Mutational analysis of a nanobody designed against nucleoside 2-deoxyribosyltransferase

A tryptophan on a short strand, flanked by helices, marked the site addressed on the target, nucleoside 2-deoxyribosyltransferase from Paenibacillaceae. The binder was a nanobody (VHH). All structures and binding effects described here were computed predictions, not measurements.

Target sequence: MISAVAIGFSLESLSTYTDIAWAHHDPSTAIGMSNREYMLMVERAVVQSDVVVFDATNENLSVDEVVIIHTAYTNRTPIIAVGLRSLSPLLEEMVSQRLPGLDFVVDHLMANYRLSK

Starting nanobody sequence: QVQLQESGGGLVQPGGSLRLSCSASGSIFSIYSMGWYRQALGKQRELVANIKSDGSITYIDSVKGRFTISRDNAKNMVYLQMNSLKPEDTAVYFCNAVVTLPLLPGFLFPYWGQGTQVTVSS

The predicted pose of the binder on its target:
């Protein structure tokens, strides 16, 4: 099964796509974790995933979300941005592909990625 | 890593009852929520009932007063008691669990069962 880290989507929207093993980023589940532990967890999640997908339709990427995206970039994990709005130059460089919606992302992953190990 | 197994489906007459069970097994740190969805032939999968770890419960309007969701936290089990069944309740019922995994707090992981058929016909 293809595994994906998902940033900026609701858990409800992800749950409709049952063919993807989603890792939904929810920092509220990490309350009480040290910053170092949290960073190691982000790195682990990125390394274990086939792709990182983020919602680029909203204007408010947090600093932590950009760090997760950059971690994927340095790990050479593919990065898909959902939505067609312009991104800052460095974020554009990190993005592997733009697609207009999550349903397009899932169709793309199913057509082009092998089932997860 | 995480597996969900449903049981308790079957054929029942209108007005009858069924109890669905689902177990979650595998490498789980905690369970955020468990619930039931259903998919009738030719239709989209829809929420039926959900129970979160804090005990909060949600039902779709069409099952309120007829269905009761409950869970056994010690065994990672969720149950759906289905009373006063109607032909429109005919569907495949899917167990859903949203969990956290060891060493990956800060991420929620939805998992699905394979489904169990419920058929209500005279």
């Amino acid at each position: 099964m293809i595994s994906a880290v998902a940033i900026g989507f609701s858990l409800e929207s992800l749950s409709t796509y049952t063919d993807i093993a989603w890792a939904h980023h929810d920092p509220s589940t990490a309350i009480g974790m040290s910053n170092r532990e949290y960073m190691l967890m982000v790195e682990r999640a990125v390394v274990q995933s086939d792709v990182v997908v983020f919602d680029a339709t909203n204007e408010n990427l947090s600093v932590d979300e950009v760090v997760i995206i950059h971690t994927a970039y340095t790990n050479r994990t593919p990065i898909i941005a959902v939505g067609l709005r312009s991104l800052s130059p460095l974020l554009e460089e990190m993005v592997s592909q733009r697609l207009p919606g999550l349903d397009f992302v899932v169709d793309h992953l199913m057509a082009n990625y092998r089932l997860s190990k | 890593q995480v597996q969900l197994q449903e049981s308790g489906g079957g054929l029942v007459q209108p007005g009858g009852s069924l109890r669905l069970s689902c177990s979650a097994s595998g490498s789980i740190f905690s369970i955020y929520s468990m619930g039931w969805y259903r998919q009738a032939l030719g239709k989209q999968r829809e929420l039926v009932a959900n129970i979160k770890s804090d005990g909060s419960i949600t039902y779709i309007d069409s099952v309120k007063g007829r269905f009761t969701i409950s869970r056994d936290n010690a065994k990672n089990m969720v149950y759906l008691q289905m009373n006063s069944l109607k032909p429109e309740d005919t569907a495949v019922y899917f167990c859903n669990a949203v969990v956290t995994l060891p060493l990956l707090p800060g991420f929620l992981f939805p998992y699905w069962g394979q489904g169990t058929q419920v058929t209500v016909s005279s």

Residues were numbered sequentially along each chain, not by an antibody scheme. In the starting model, the nanobody's third complementarity-determining region (CDR3) supplied most of the interface. Its residues 103–105 lay against target M33, M41, R44 and A45, while residues 106–110 ran along target W22–D26, forming backbone hydrogen bonds with target H24 and D26.

(1) The L103Y mutant was predicted to bind less avidly than the starting design. L103, in CDR3, had rested against target R44 and hydrogen-bonded to it through the backbone. Tyrosine lost that bond and only grazed target M41 and R44, suggesting that the ring displaced this part of the loop. New contacts from binder Y37 and R45 to target S15 and T18 apparently did not compensate.

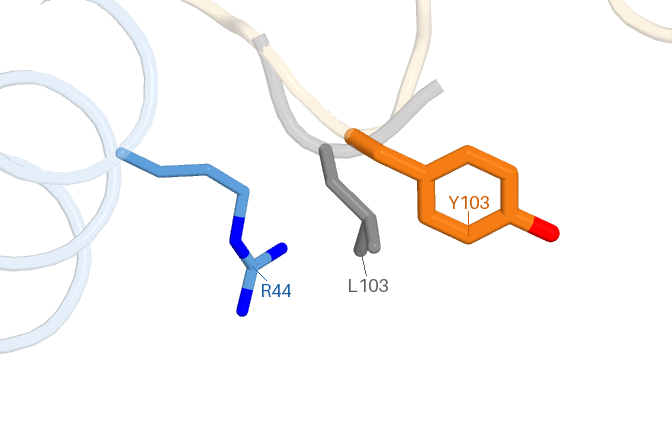
L103Y beside target R44, with the old side chain in gray, the new one in orange and the target in blue. These views use one predicted model apiece and draw its polar contacts as dashes; the discussion ignores those that don't recur across predictions.

(2) With T100V introduced into CDR3, the predicted affinity fell sharply. Valine replaced a hydroxyl with a methyl group, and the complex could no longer be modelled reliably. T100 had made no persistent target contact in the starting design, so the contacts did not explain the loss. The hydroxyl may have helped to shape the loop.

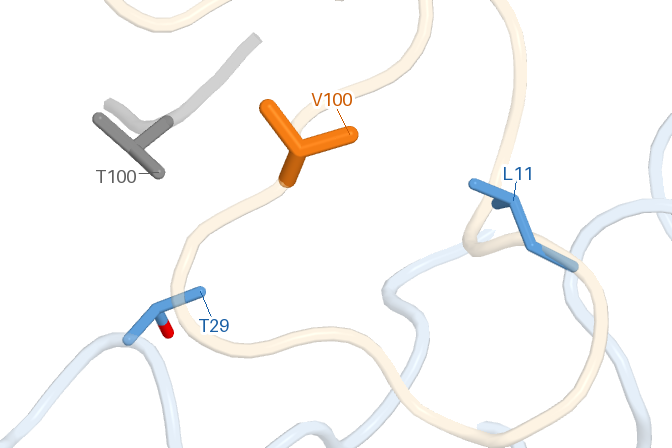
T100V superimposed on the earlier design's pose, with target L11 and T29.

(3) Variant L103W+L104F+F107L gave a large predicted loss of affinity. The two leucines had covered target R44 and A45, and F107 had touched target V5, A23, H24, H25 and A45. No dependable binding mode emerged for the variant. Two adjacent aromatic rings may have crowded the target helix, but no single mutation could be blamed.

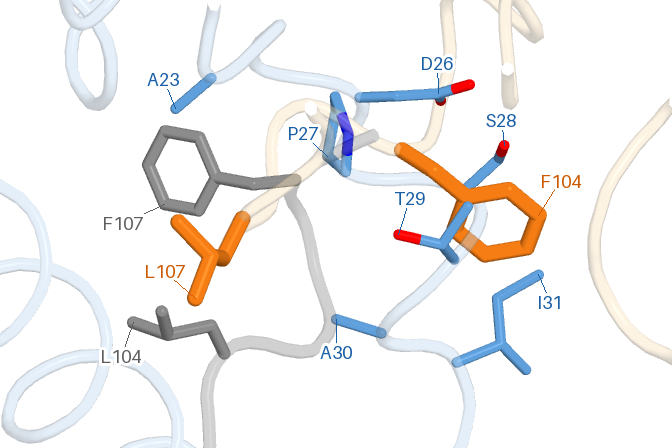
F107L and L104F overlaid on the earlier design's pose, with target A23 and D26–I31.

(4) The L104Y+F107L+P110I mutant was expected to bind more avidly than the starting design. Y104 kept the contacts with target R44 and A45, added M41 and hydrogen-bonded to target Q48. The smaller L107 retained target A23 and H25 but exchanged V5, H24 and A45 for M41. Whereas P110 had contacted only target W22, I110 also reached target L11 and L14 and formed a backbone-to-backbone hydrogen bond with W22. Isoleucine has the amide hydrogen that proline lacks, which plausibly extended the strand pairing, although the three contributions were not separated. Binder Y37 and R45 also met target S15 and T18. The variant became the best design so far.

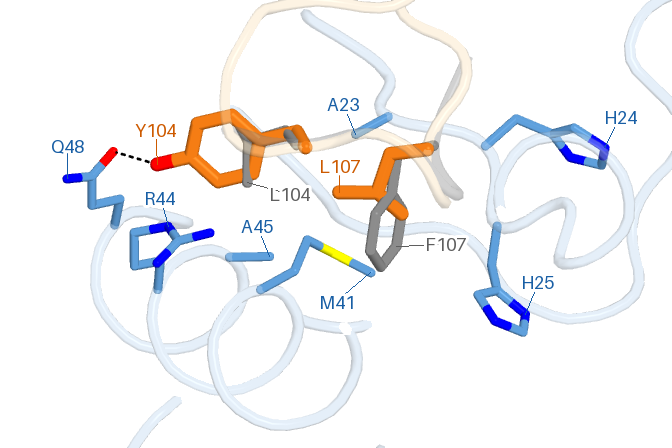
F107L and L104Y among target A23, H24, H25, M41, R44, A45 and Q48.

(5) With P105V introduced, the computed affinity held steady. Valine preserved this CDR3 position's contact with target M33 and added A30, while a backbone hydrogen bond to target T29 passed from binder residue 105 to G106. One small nonpolar side chain seemed to serve about as well as another, and proline was retained.

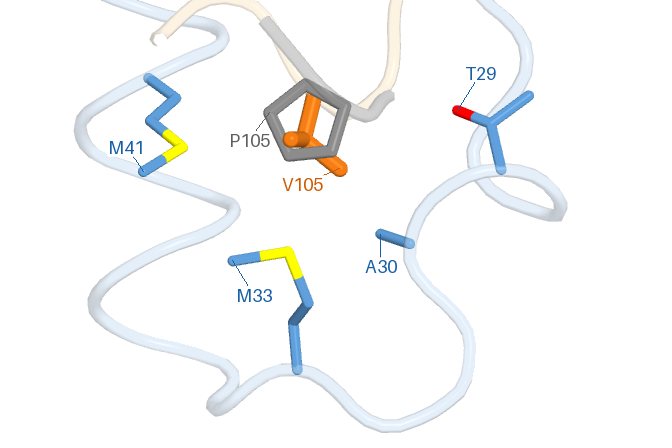
P105V with target T29, A30, M33 and M41.

(6) Variant N96E produced a predicted gain in affinity. At the base of CDR3, asparagine had only brushed target S15, whereas glutamate formed a hydrogen bond with it. The extra methylene group probably brought a good acceptor within reach of the serine. N96E was carried forward.

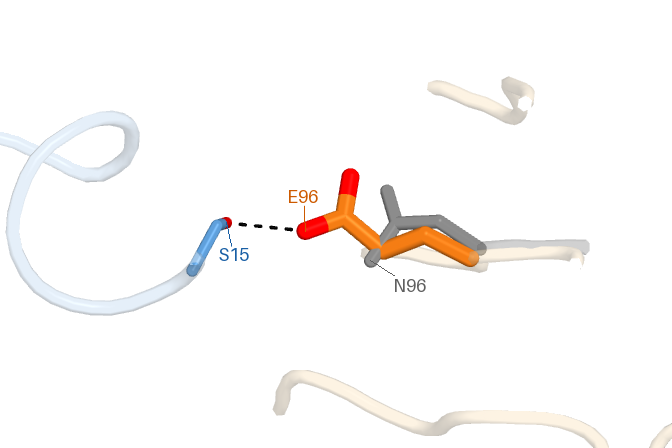
N96E beside target S15.

(7) The P105W mutant was predicted to bind far less avidly than the best design so far. Tryptophan kept the contact with target M33 and gained M41, but binder Y104 and L107 both lost that methionine, and L107 picked up target A45. The bulky indole appeared to take a surface that its neighbours had used to better effect.

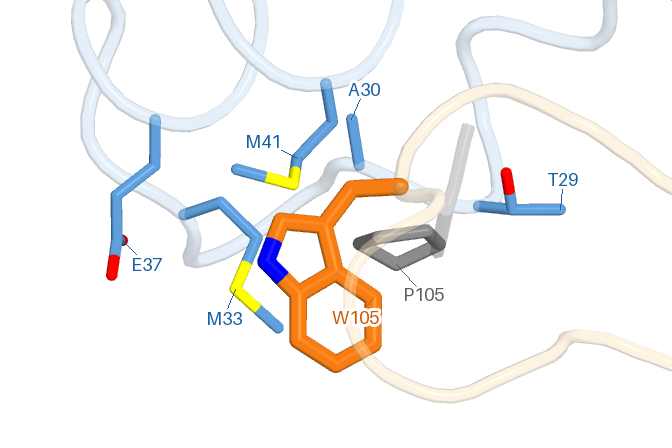
P105W with target T29, A30, M33, E37 and M41.

(8) With P105R introduced, the modelled affinity rose. Like proline, arginine lay against target M33, but it also hydrogen-bonded to the backbone of target I31. Its flexible aliphatic stem and polar tip probably suited a target loop that offered both a methionine and an accessible carbonyl. P105R joined the best design so far.

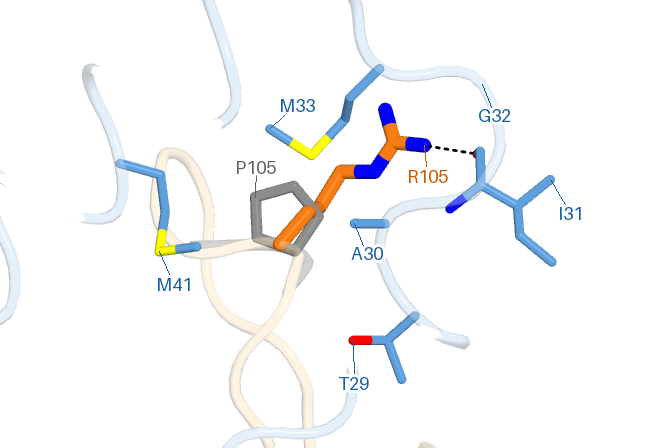
P105R with target T29–M33 and M41.

(9) Variant S56T showed predicted parity with the best design so far. Neither serine nor threonine at this CDR2 position made a lasting contact with the target, so the added methyl group presumably had nothing to engage. It was not adopted.

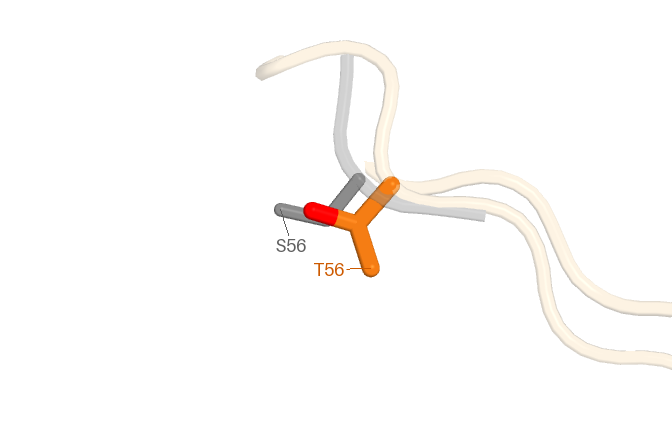
S56T, with no target residue near enough to be drawn.

(10) The L103G mutant was expected to bind much as the best design so far did. Glycine gave up the packing against target R44 but preserved the backbone hydrogen bond to it. Together with variant 1, this suggested that the main chain mattered more here than the side chain. Leucine stayed in place.

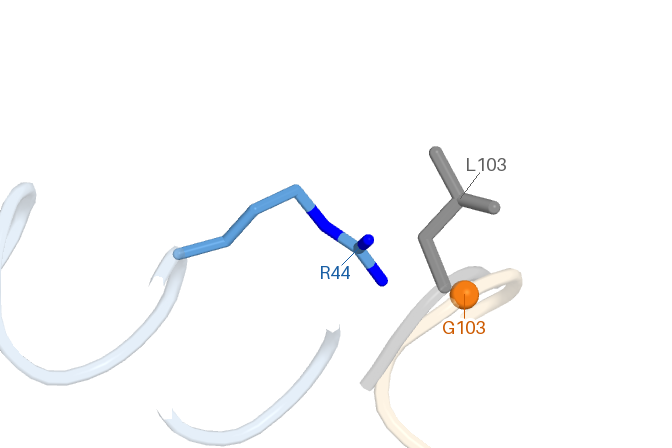
L103G beside target R44.

(11) With L103F+G106L+L107F introduced, the predicted affinity dropped steeply. F103 maintained both interactions with target R44. L106 kept glycine's backbone bonds to target D26 and T29 and added contacts with target A30, Y38 and M41, while F107 traded target M41 for V5, H24 and A45. Binder R105 even gained a salt bridge to target E37, but binder I110 lost its backbone bond with target W22. The added bulk may have strained the strand pairing despite the extra contacts, though the responsible mutation was not isolated.

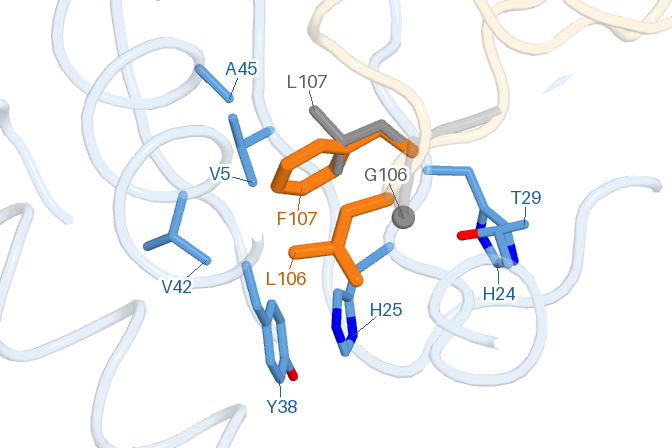
G106L and L107F among target V5, H24, H25, T29, Y38, V42 and A45.

(12) Variant L103M left the predicted affinity essentially unchanged. Methionine, flexible and close to leucine in size, reproduced both the packing against target R44 and the backbone hydrogen bond. It was not carried forward.

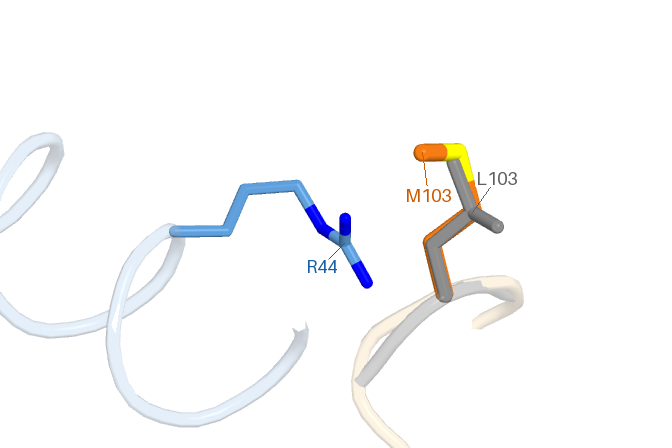
L103M beside target R44.

(13) The F29Y+S56T+L103G mutant was computed to bind about as avidly as the best design so far. Binder positions 29, in CDR1, and 56 had no stable target contact before or after mutation. G103 again held the backbone bond to target R44 without leucine's packing, and binder Y104 regained a hydrogen bond to target Q48 that came and went between models. The outcome agreed with variants 9 and 10, and none of these mutations was kept.

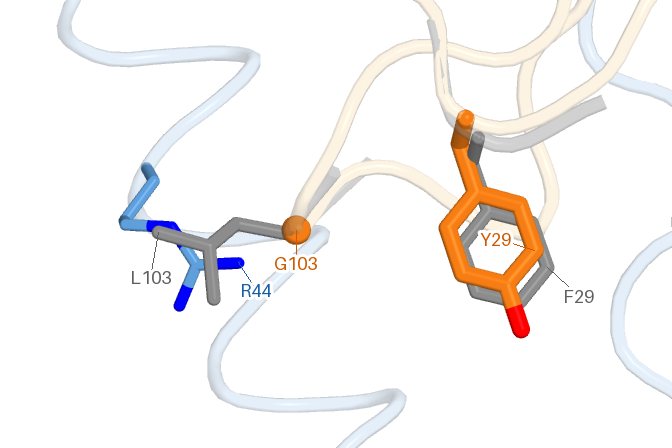
L103G and F29Y, shown with target R44.

(14) With L108A introduced, the modelled affinity fell markedly. L108, in the CDR3 segment paired with the target strand, had nestled among target L11, H24, D26 and T29. Alanine retained the backbone bond with target H24 but lost all of that packing, and a new backbone bond from binder L107 to target T29 did not make up for it. The methyl group was probably too short to fill the space.

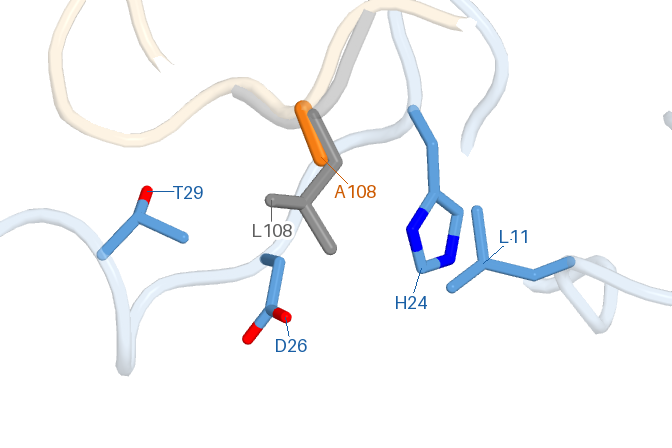
L108A among target L11, H24, D26 and T29.

(15) Variant L103P resulted in a large predicted loss of affinity. Proline lost the backbone hydrogen bond to target R44 and made only glancing contact with target M41 and R44. Binder G106 also lost its bond to target T29, although binder R105 gained one, along with a salt bridge to target E37. Since glycine had been tolerated, the likely cause was proline's constraint on the backbone rather than the absence of leucine.

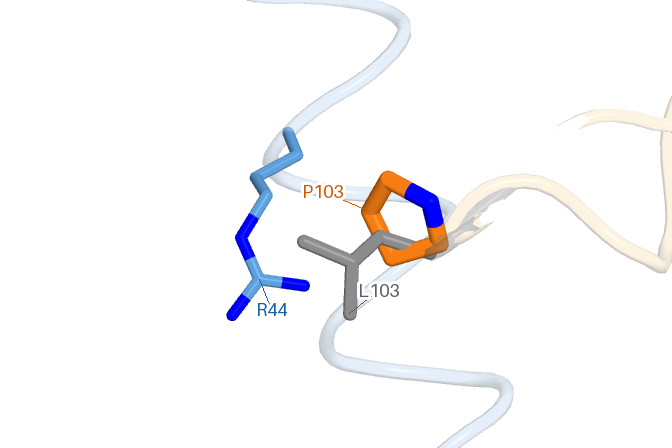
L103P beside target R44.

(16) The R105P+L107F+I110P mutant was predicted to bind much less avidly than the best design so far. The replaced residues had provided hydrogen bonds to the backbones of target I31 and W22, as well as packing that included target L11, L14 and M41. The variant could not be placed on the target with confidence, so the loss of these interactions remained an inference. All three mutations restored starting residues, which suggested that binder E96 and Y104 alone could not sustain the improvement.

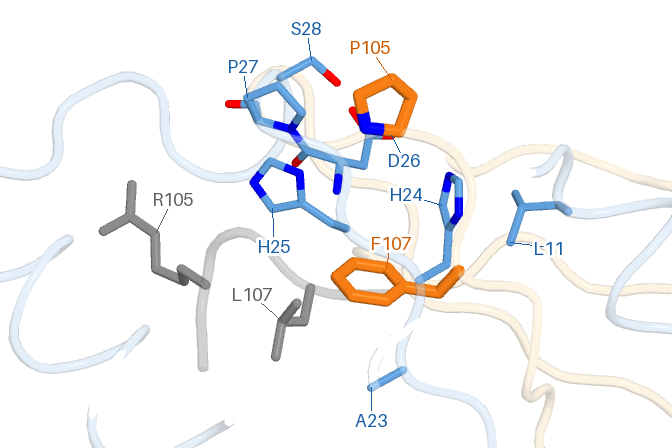
L107F and R105P superimposed on the earlier design's pose, with target L11 and A23–S28.

The best design overall was variant 8, which carried N96E+L104Y+P105R+F107L+P110I. It was predicted to bind far better than the starting design, and its interface was modelled with confidence.

Final nanobody sequence: QVQLQESGGGLVQPGGSLRLSCSASGSIFSIYSMGWYRQALGKQRELVANIKSDGSITYIDSVKGRFTISRDNAKNMVYLQMNSLKPEDTAVYFCEAVVTLPLYRGLLFIYWGQGTQVTVSS

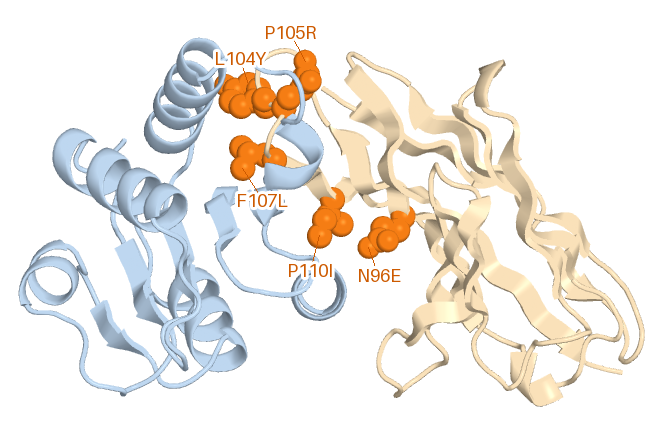
The whole final complex, with the target in pale blue, the binder in pale orange and the side chains that differ from the start as orange spheres.

The predictions favored a CDR3 that paired its backbone with target W22, H24 and D26 through binder positions 110, 108 and 106. The preferred segment had glycine at 106, leucine at 107 and isoleucine at 110, although these were tested only in combinations. The clearest side-chain requirement was at binder position 108, where leucine supplied hydrophobic packing that alanine could not. Around this core, the models favored glutamate at 96 to reach target S15, arginine at 105 to engage target I31 and M33, and, as part of a combination, tyrosine at 104 against target M41, R44 and A45.

Binder position 103 accepted leucine, methionine or glycine, all of which preserved the backbone bond to target R44. The predictions disfavored tyrosine or proline there, valine for threonine at 100, tryptophan at 105, and enlarging several residues between 103 and 107 at once. Conservative mutations at binder positions 29 and 56, outside the interface, offered no predicted benefit.